The starting design is an 82-residue minibinder modelled against a GIY-YIG nuclease family protein from the Bacteroidota/Chlorobiota group. Every structure and outcome described here is a computed prediction, and none comes from an assay.

Target sequence: MFSVYILQSESTGTYYVGQTQDVHKRLLRHNAGGSPSTRAARPWTLKYHKEFTTRSEAVKAERYIKRQKSHQFIQKVIEEGLQIVRGSRHPDAIGT

Starting binder sequence: QKKKKKRKKGDLSEDEIMALMLEVLTEEEAERMRPVVRSYVFFQSISPGIMEEFEKLLYENVDPRKARRVIRKIRAKMKAKQ

Structure prediction before any mutation:
């Protein structure tokens, strides 16, 4: 299983979007300072994740969320779930 | 849904783990690990293998002999609370 995930910084309020095979272990590693991109804004909390059967789906979901470049869009994903639709698609459109 | 299952009776709080860390680590070392401890505590009852990841991260981020001492204290405390 592969996951797209969203973290929020407790210190800055900013979001980080990634993909991984184990979101819980990945969060611990981010909070240990294991990645330069997230080290300075520790601590991080997990706000959302969604599992997919393929890595390609998780990568596409990550890319889709990042491309919006929108704090408001990320907040909507956290509240409502990820919906990659062209109109009427259901929250699981990316491949649950 | 997965069957969630069992909640471990020996789970420790963030404060309990930090206190054990301060018996071995400096305040600076323990505080640098606090974000990891907090995340671990949040997932300790629902994520298989998370304790092992926490132990690995401790070894990677503090002196290995201190890490071993901290881990032993944590596991002993978990067992005592069962």

The binder lays its second and third helices, and the loop between them, against a mostly helical patch of the target. Binder residues V36, S39, I50 and L57 surround target L28, while F43 and S47 meet target H24. Binder R38 forms a salt bridge with target E10, and binder E53 and E60 both pair with target R29. Each step below mutates the running best, which is at first this design, and is compared with it.

What does F54I do in the binder's third helix, where F54 only grazes target L28? Predicted affinity decreases sharply. I54 grazes L28 too, and binder E53 gains a contact with that leucine, so the contacts do not explain the loss. The phenylalanine may help hold the binder's own helices together.

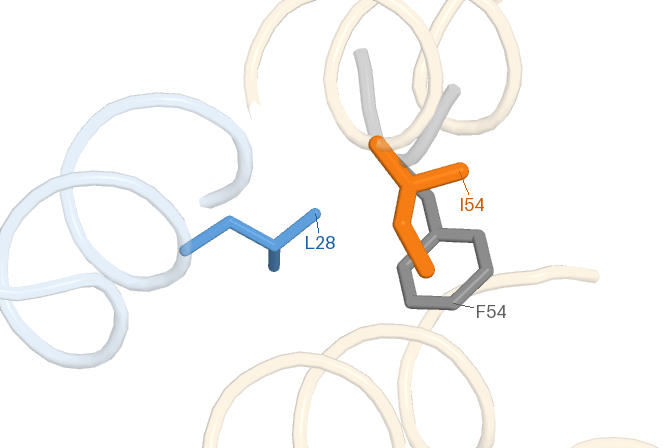
Binder mutation F54I beside target L28, with the old side chain in gray, the new one in orange and the target's residues in blue. The close-ups each come from a single predicted structure, whose polar contacts are dashed; the text counts only contacts that most of the models share.

How does S47I fare, given that this loop serine rests against target H24 and hydrogen bonds to it? The variant comes out far behind in the prediction and cannot be placed reliably on the target. Isoleucine has no hydroxyl and is bulkier, so it may crowd a tight spot between loop and histidine.

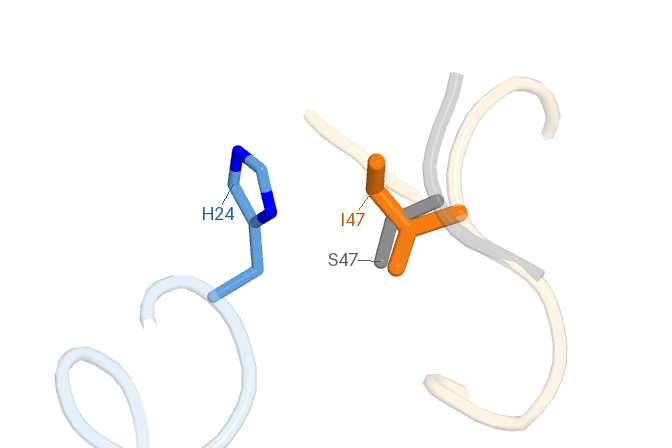
Binder mutation S47I with target H24.

What follows from E53W, which replaces a glutamate that lies against target K25 and forms a salt bridge with R29? Predicted affinity is lower. The tryptophan touches K25, L28 and R29 and hydrogen bonds to the K25 backbone, but the salt bridge is gone. On this positively charged stretch, added surface apparently does not repay the lost negative charge.

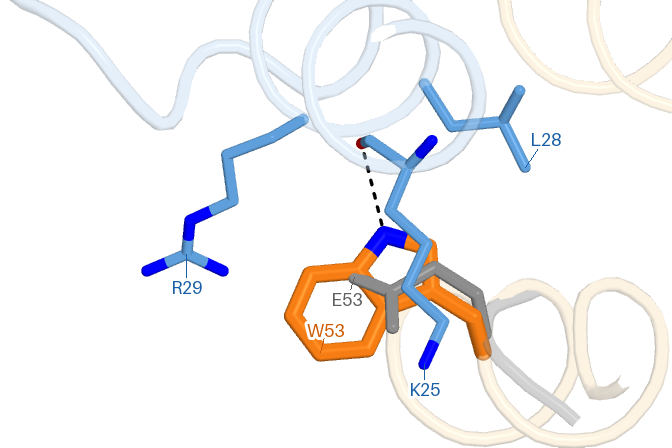
Binder mutation E53W with target K25, L28 and R29.

What happens when R38E reverses the charge of the second-helix residue paired with target E10? The mutation is computed to be unfavorable. E38 now sits near another glutamate, and trading attraction for repulsion is the likely cause.

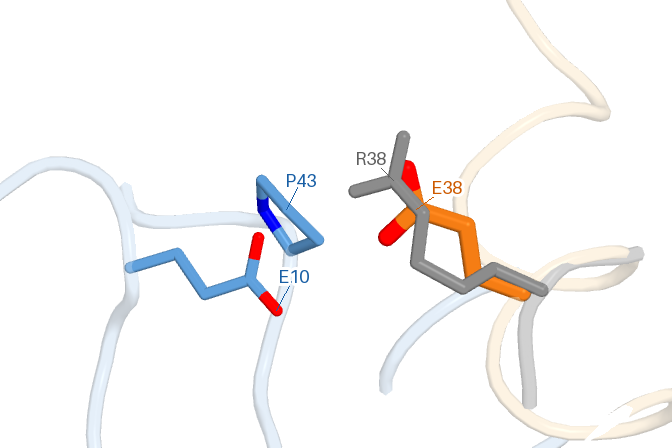
Binder mutation R38E with target E10 and P43.

What is the joint effect of F43N, S47T and I50L? All three original residues touch target H24, with F43 also reaching L27, S47 making its hydrogen bond, and I50 reaching K25 and L28. The set is predicted to be strongly deleterious. N43 hydrogen bonds to H24 but leaves L27, T47 touches H24 without a hydrogen bond, L50 keeps the same partners, and binder Y40 settles against L28. Losing the aromatic ring may matter, though the three effects cannot be separated.

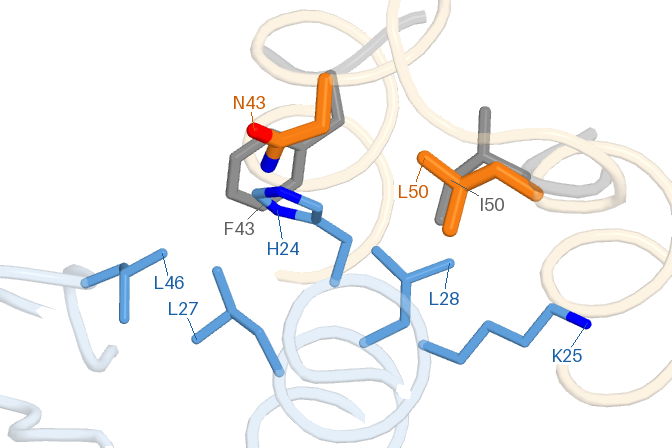
Binder mutations I50L and F43N with target H24, K25, L27, L28 and L46.

How do F43K, G49Q and E60D perform together? F43 covers target H24 and L27, G49 brushes K25, and E60 pairs with R29. Predicted affinity is much lower, and the model finds no dependable arrangement for the complex. A charged lysine seems ill suited to the surface of L27, but the other mutations could share the blame.

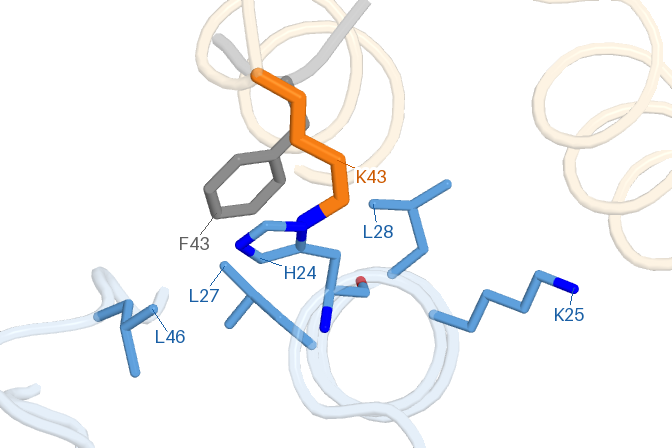
Binder mutation F43K, laid onto the earlier design's pose, with target H24, K25, L27, L28 and L46.

What about I50E, E53A and F54Y in the third helix? I50 lies against target H24, K25 and L28, E53 meets K25 and pairs with R29, and F54 skims L28. The combination is computed to be highly unfavorable, and its position on the target is uncertain. It puts a charge beside a leucine and removes a salt-bridge partner, either of which could be costly.

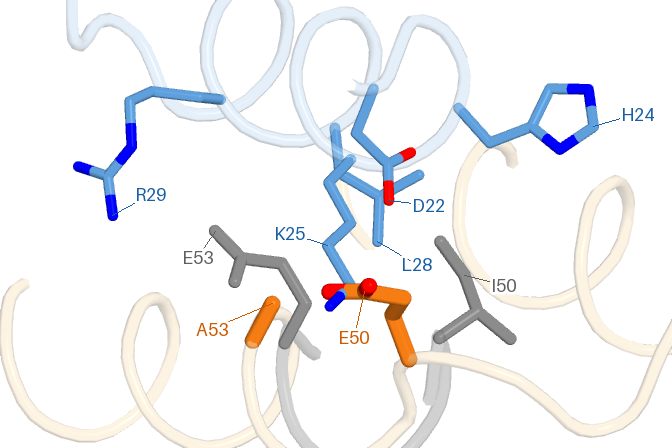
Binder mutations I50E and E53A, laid onto the earlier design's pose, with target D22, H24, K25, L28 and R29.

Where does I46D lead, when this loop isoleucine makes only glancing contact with target H24? The variant comes out behind in the prediction. The aspartate has the same faint contact, so the interface offers no clear explanation. A charge here may alter the shape the loop prefers.

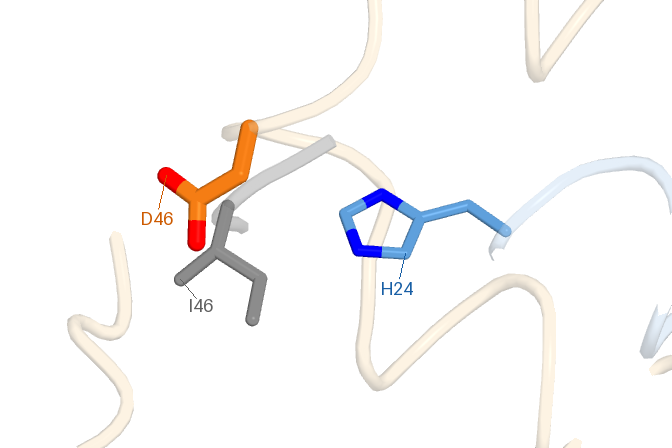
Binder mutation I46D with target H24.

What comes of combining P35Q, F43H and G49D? Binder P35 nestles against target N31 and P43, F43 against H24 and L27, and G49 lightly meets K25. Predicted affinity decreases steeply, leaving no trustworthy model of the complex. Two nonpolar contact residues become polar at once, which plausibly weakens the fit, although no one mutation is isolated.

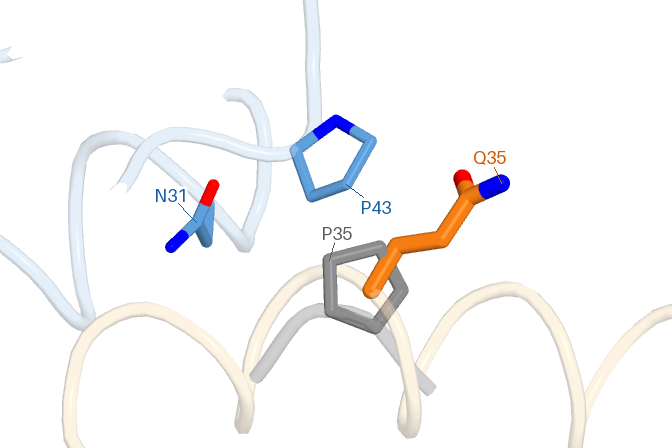
Binder mutation P35Q, laid onto the earlier design's pose, with target N31 and P43.

How does the binder respond to V36I, Y40F and L57Q? V36 contacts target L28, N31 and A32, Y40 just reaches L28, and L57 contacts L28, R29 and A32. This variant comes out far behind in the prediction, with no reliable placement. A polar glutamine or a larger residue at 36 could disturb the nonpolar cluster around L28 and A32, but the step cannot tell these apart.

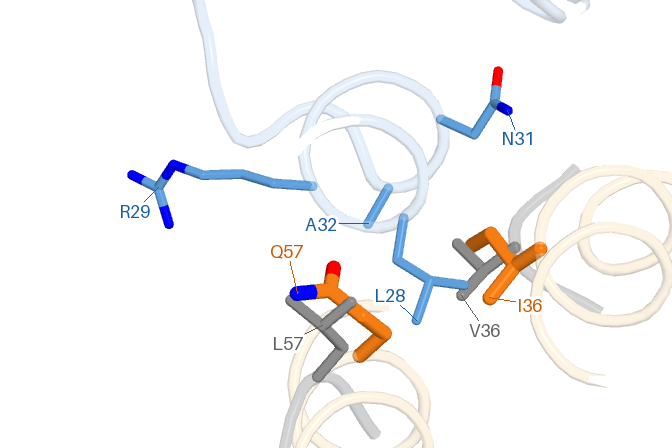
Binder mutations V36I and L57Q with target L28, R29, N31 and A32.

What is the result of S47P, F54I and K56Q? S47 hydrogen bonds to target H24, F54 grazes L28, and K56 sits near the like charge of R29. Together they are predicted to be strongly deleterious, and the binder's position is unresolved. F54I was very costly alone, and proline may strain the loop, so any benefit from removing the lysine's charge would be hidden.

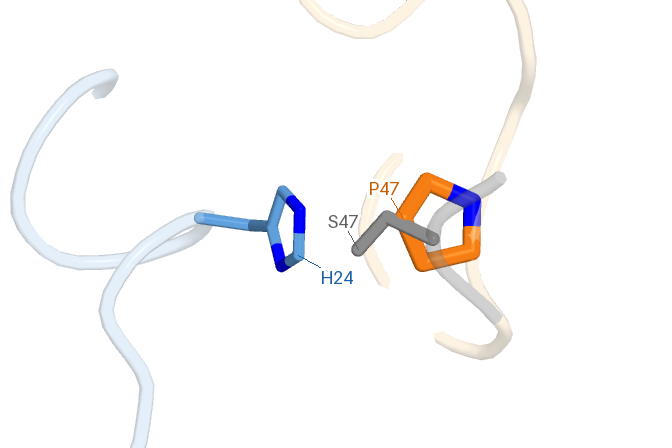
Binder mutation S47P with target H24.

What do K2Q, E14Q and Y40L bring? Binder K2 and E14 have no lasting contact with the target, and Y40 lies at the fringe of target L28. Predicted affinity increases, and the variant becomes the running best, with all three mutations carried forward. The glutamines make no steady contact either, and L40 still only skims L28. Binder S47 loses its hydrogen bond to H24, and I50 its contact with K25. The contacts do not account for the gain, which may arise within the binder and cannot be credited to any one mutation.

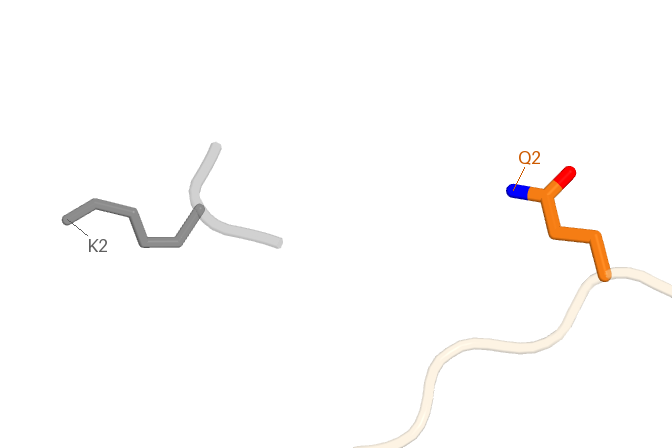
Binder mutation K2Q, with the old binder laid onto the new pose and no target residue close enough to be drawn.

How do S39I, E53D and N61L compare with this running best? S39 touches target L27 and L28 and hydrogen bonds to N31, E53 touches K25 and pairs with R29, and N61 brushes A32. Predicted affinity is far lower. I39 keeps the leucine contacts but loses the hydrogen bond, while D53 pairs with K25 instead of R29 and comes near the negative D22. L61 rests on A32, S47 regains its bond to H24, and I50 leaves H24. The lost polar pairings and the new repulsion probably outweigh the gains.

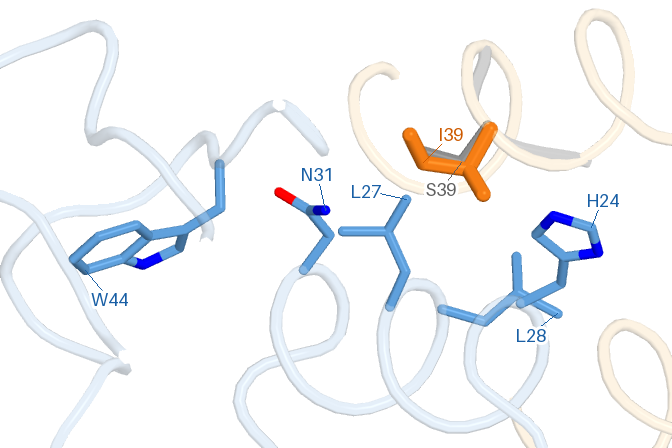
Binder mutation S39I with target H24, L27, L28, N31 and W44.

What changes with I46T, G49A and E60D? In the running best, I46 leans on target H24, G49 grazes K25, and E60 pairs with R29. The set is predicted to be roughly neutral and is not kept. None of the new residues holds a steady target contact. Elsewhere, binder S39 and L40 gain backbone hydrogen bonds with H24 and F42 meets L27, while V36 and I50 leave L28 and S47 leaves H24. The binder seems to shift, with new contacts offsetting lost ones.

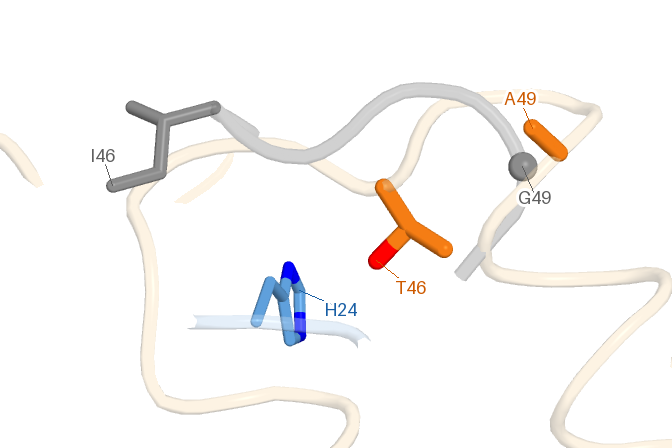
Binder mutations I46T and G49A, with the old binder laid onto the new pose, beside target H24.

What does I46G do alone, removing a side chain that leans on target H24? It is computed to be unfavorable. Glycine makes no lasting target contact, but neither did threonine in the neutral set, so that loss may not be the whole reason. Glycine may also leave the loop too flexible.

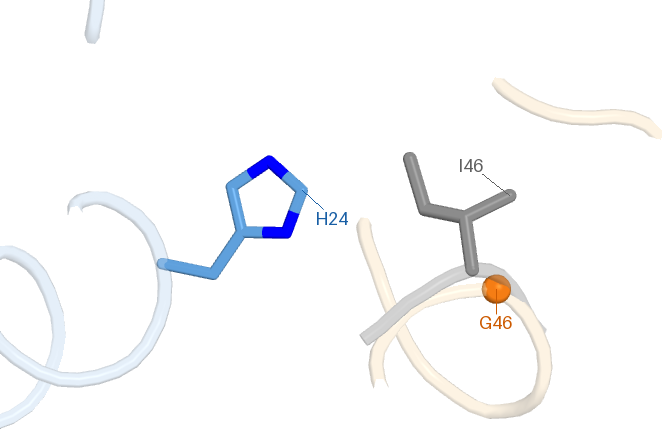
Binder mutation I46G with target H24.

What is the effect of F43Y, which adds a hydroxyl to the ring lying against target H24 and L27? The variant comes out ahead in the prediction and becomes the running best. Y43 keeps both contacts and extends to L46, on a strand of the target. The longer side chain probably covers more of this surface while preserving the ring's fit.

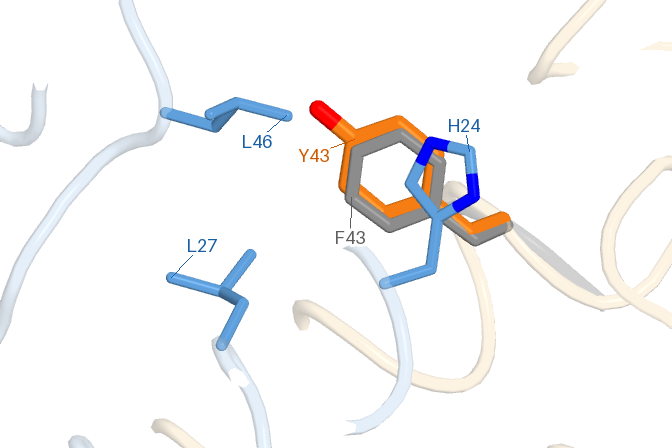
Binder mutation F43Y with target H24, L27 and L46.

How does P35L fare where the binder's proline sits against target N31 and P43? Predicted affinity decreases greatly. L35 still touches P43, but both it and binder V36 are now out of contact with N31. The compact proline likely lets this part of the helix approach closely, and may also help set its shape.

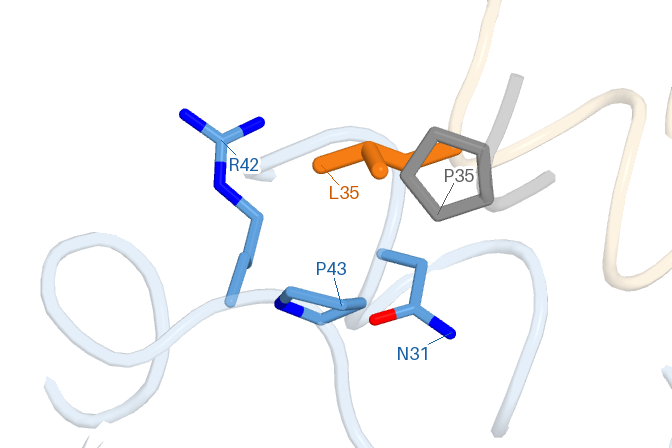
Binder mutation P35L with target N31, R42 and P43.

What follows when Y43A trims the side chain spanning target H24, L27 and L46? The mutation is predicted to be deleterious. Alanine touches only H24, although binder I50 recovers its contact with K25. This single change supports the inference that a ring here earns its place by reaching the target's leucines.

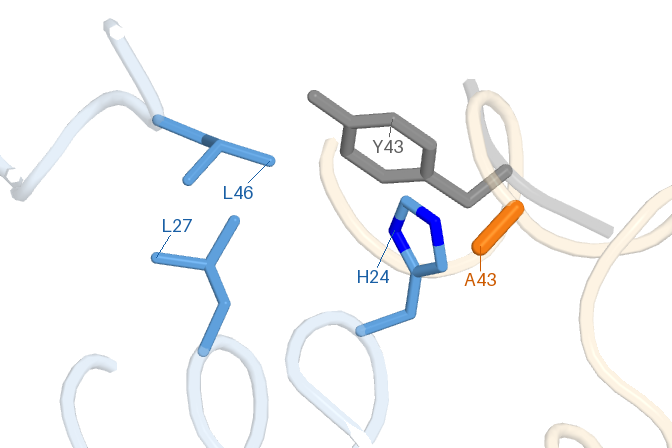
Binder mutation Y43A with target H24, L27 and L46.

What does S47K do, now that the serine touches target H24 without a hydrogen bond? Predicted affinity is much lower. Lysine still touches H24, so the contacts alone do not explain it. Every variant that replaces this serine does poorly, whereas the running best manages without the hydrogen bond, suggesting that small size or loop geometry is what counts.

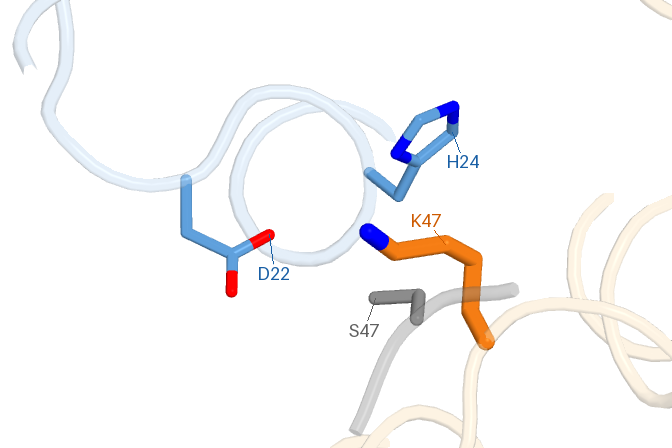
Binder mutation S47K with target D22 and H24.

The best design overall carries K2Q, E14Q, Y40L and F43Y. It comes out far ahead of the starting design in the prediction, and its interface is modelled with confidence.

Final binder sequence: QQKKKKRKKGDLSQDEIMALMLEVLTEEEAERMRPVVRSLVFYQSISPGIMEEFEKLLYENVDPRKARRVIRKIRAKMKAKQ

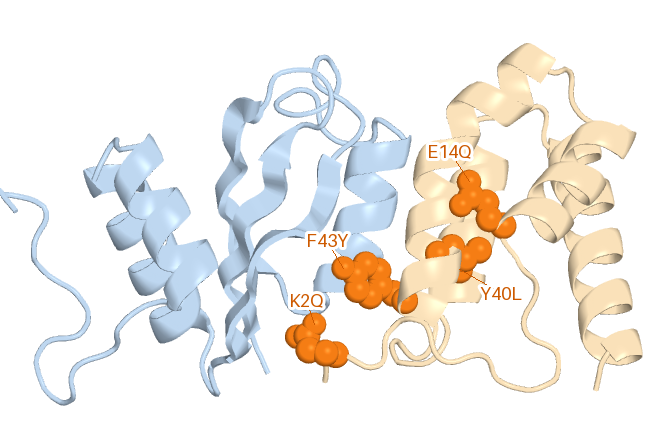
The whole final complex, with the target in pale blue, the binder in pale orange and the side chains that differ from the start as orange spheres.

Against this target, the predictions favor a close, largely nonpolar fit bordered by complementary charges. Binder position 43 does best with an aromatic ring, preferably tyrosine, spanning target H24, L27 and L46. Binder V36, I50 and L57 enclose target L28, and S39 hydrogen bonds to target N31, although these four are changed only in combinations, so their individual weight is uncertain. Proline is favored at binder position 35, beside target N31 and P43, and a small serine at 47, beside H24. At the edges, the predictions favor a positive residue at 38 facing target E10 and glutamate at 53 facing R29, while the salt bridge from binder E60 appears more replaceable.

They weigh against larger side chains at binder positions 35 and 47, loss of the ring at 43, a negative charge at 38, tryptophan at 53, and aspartate or glycine at 46. They also favor keeping binder F54, whose light contact with the target gives no warning of the large predicted cost of changing it to isoleucine.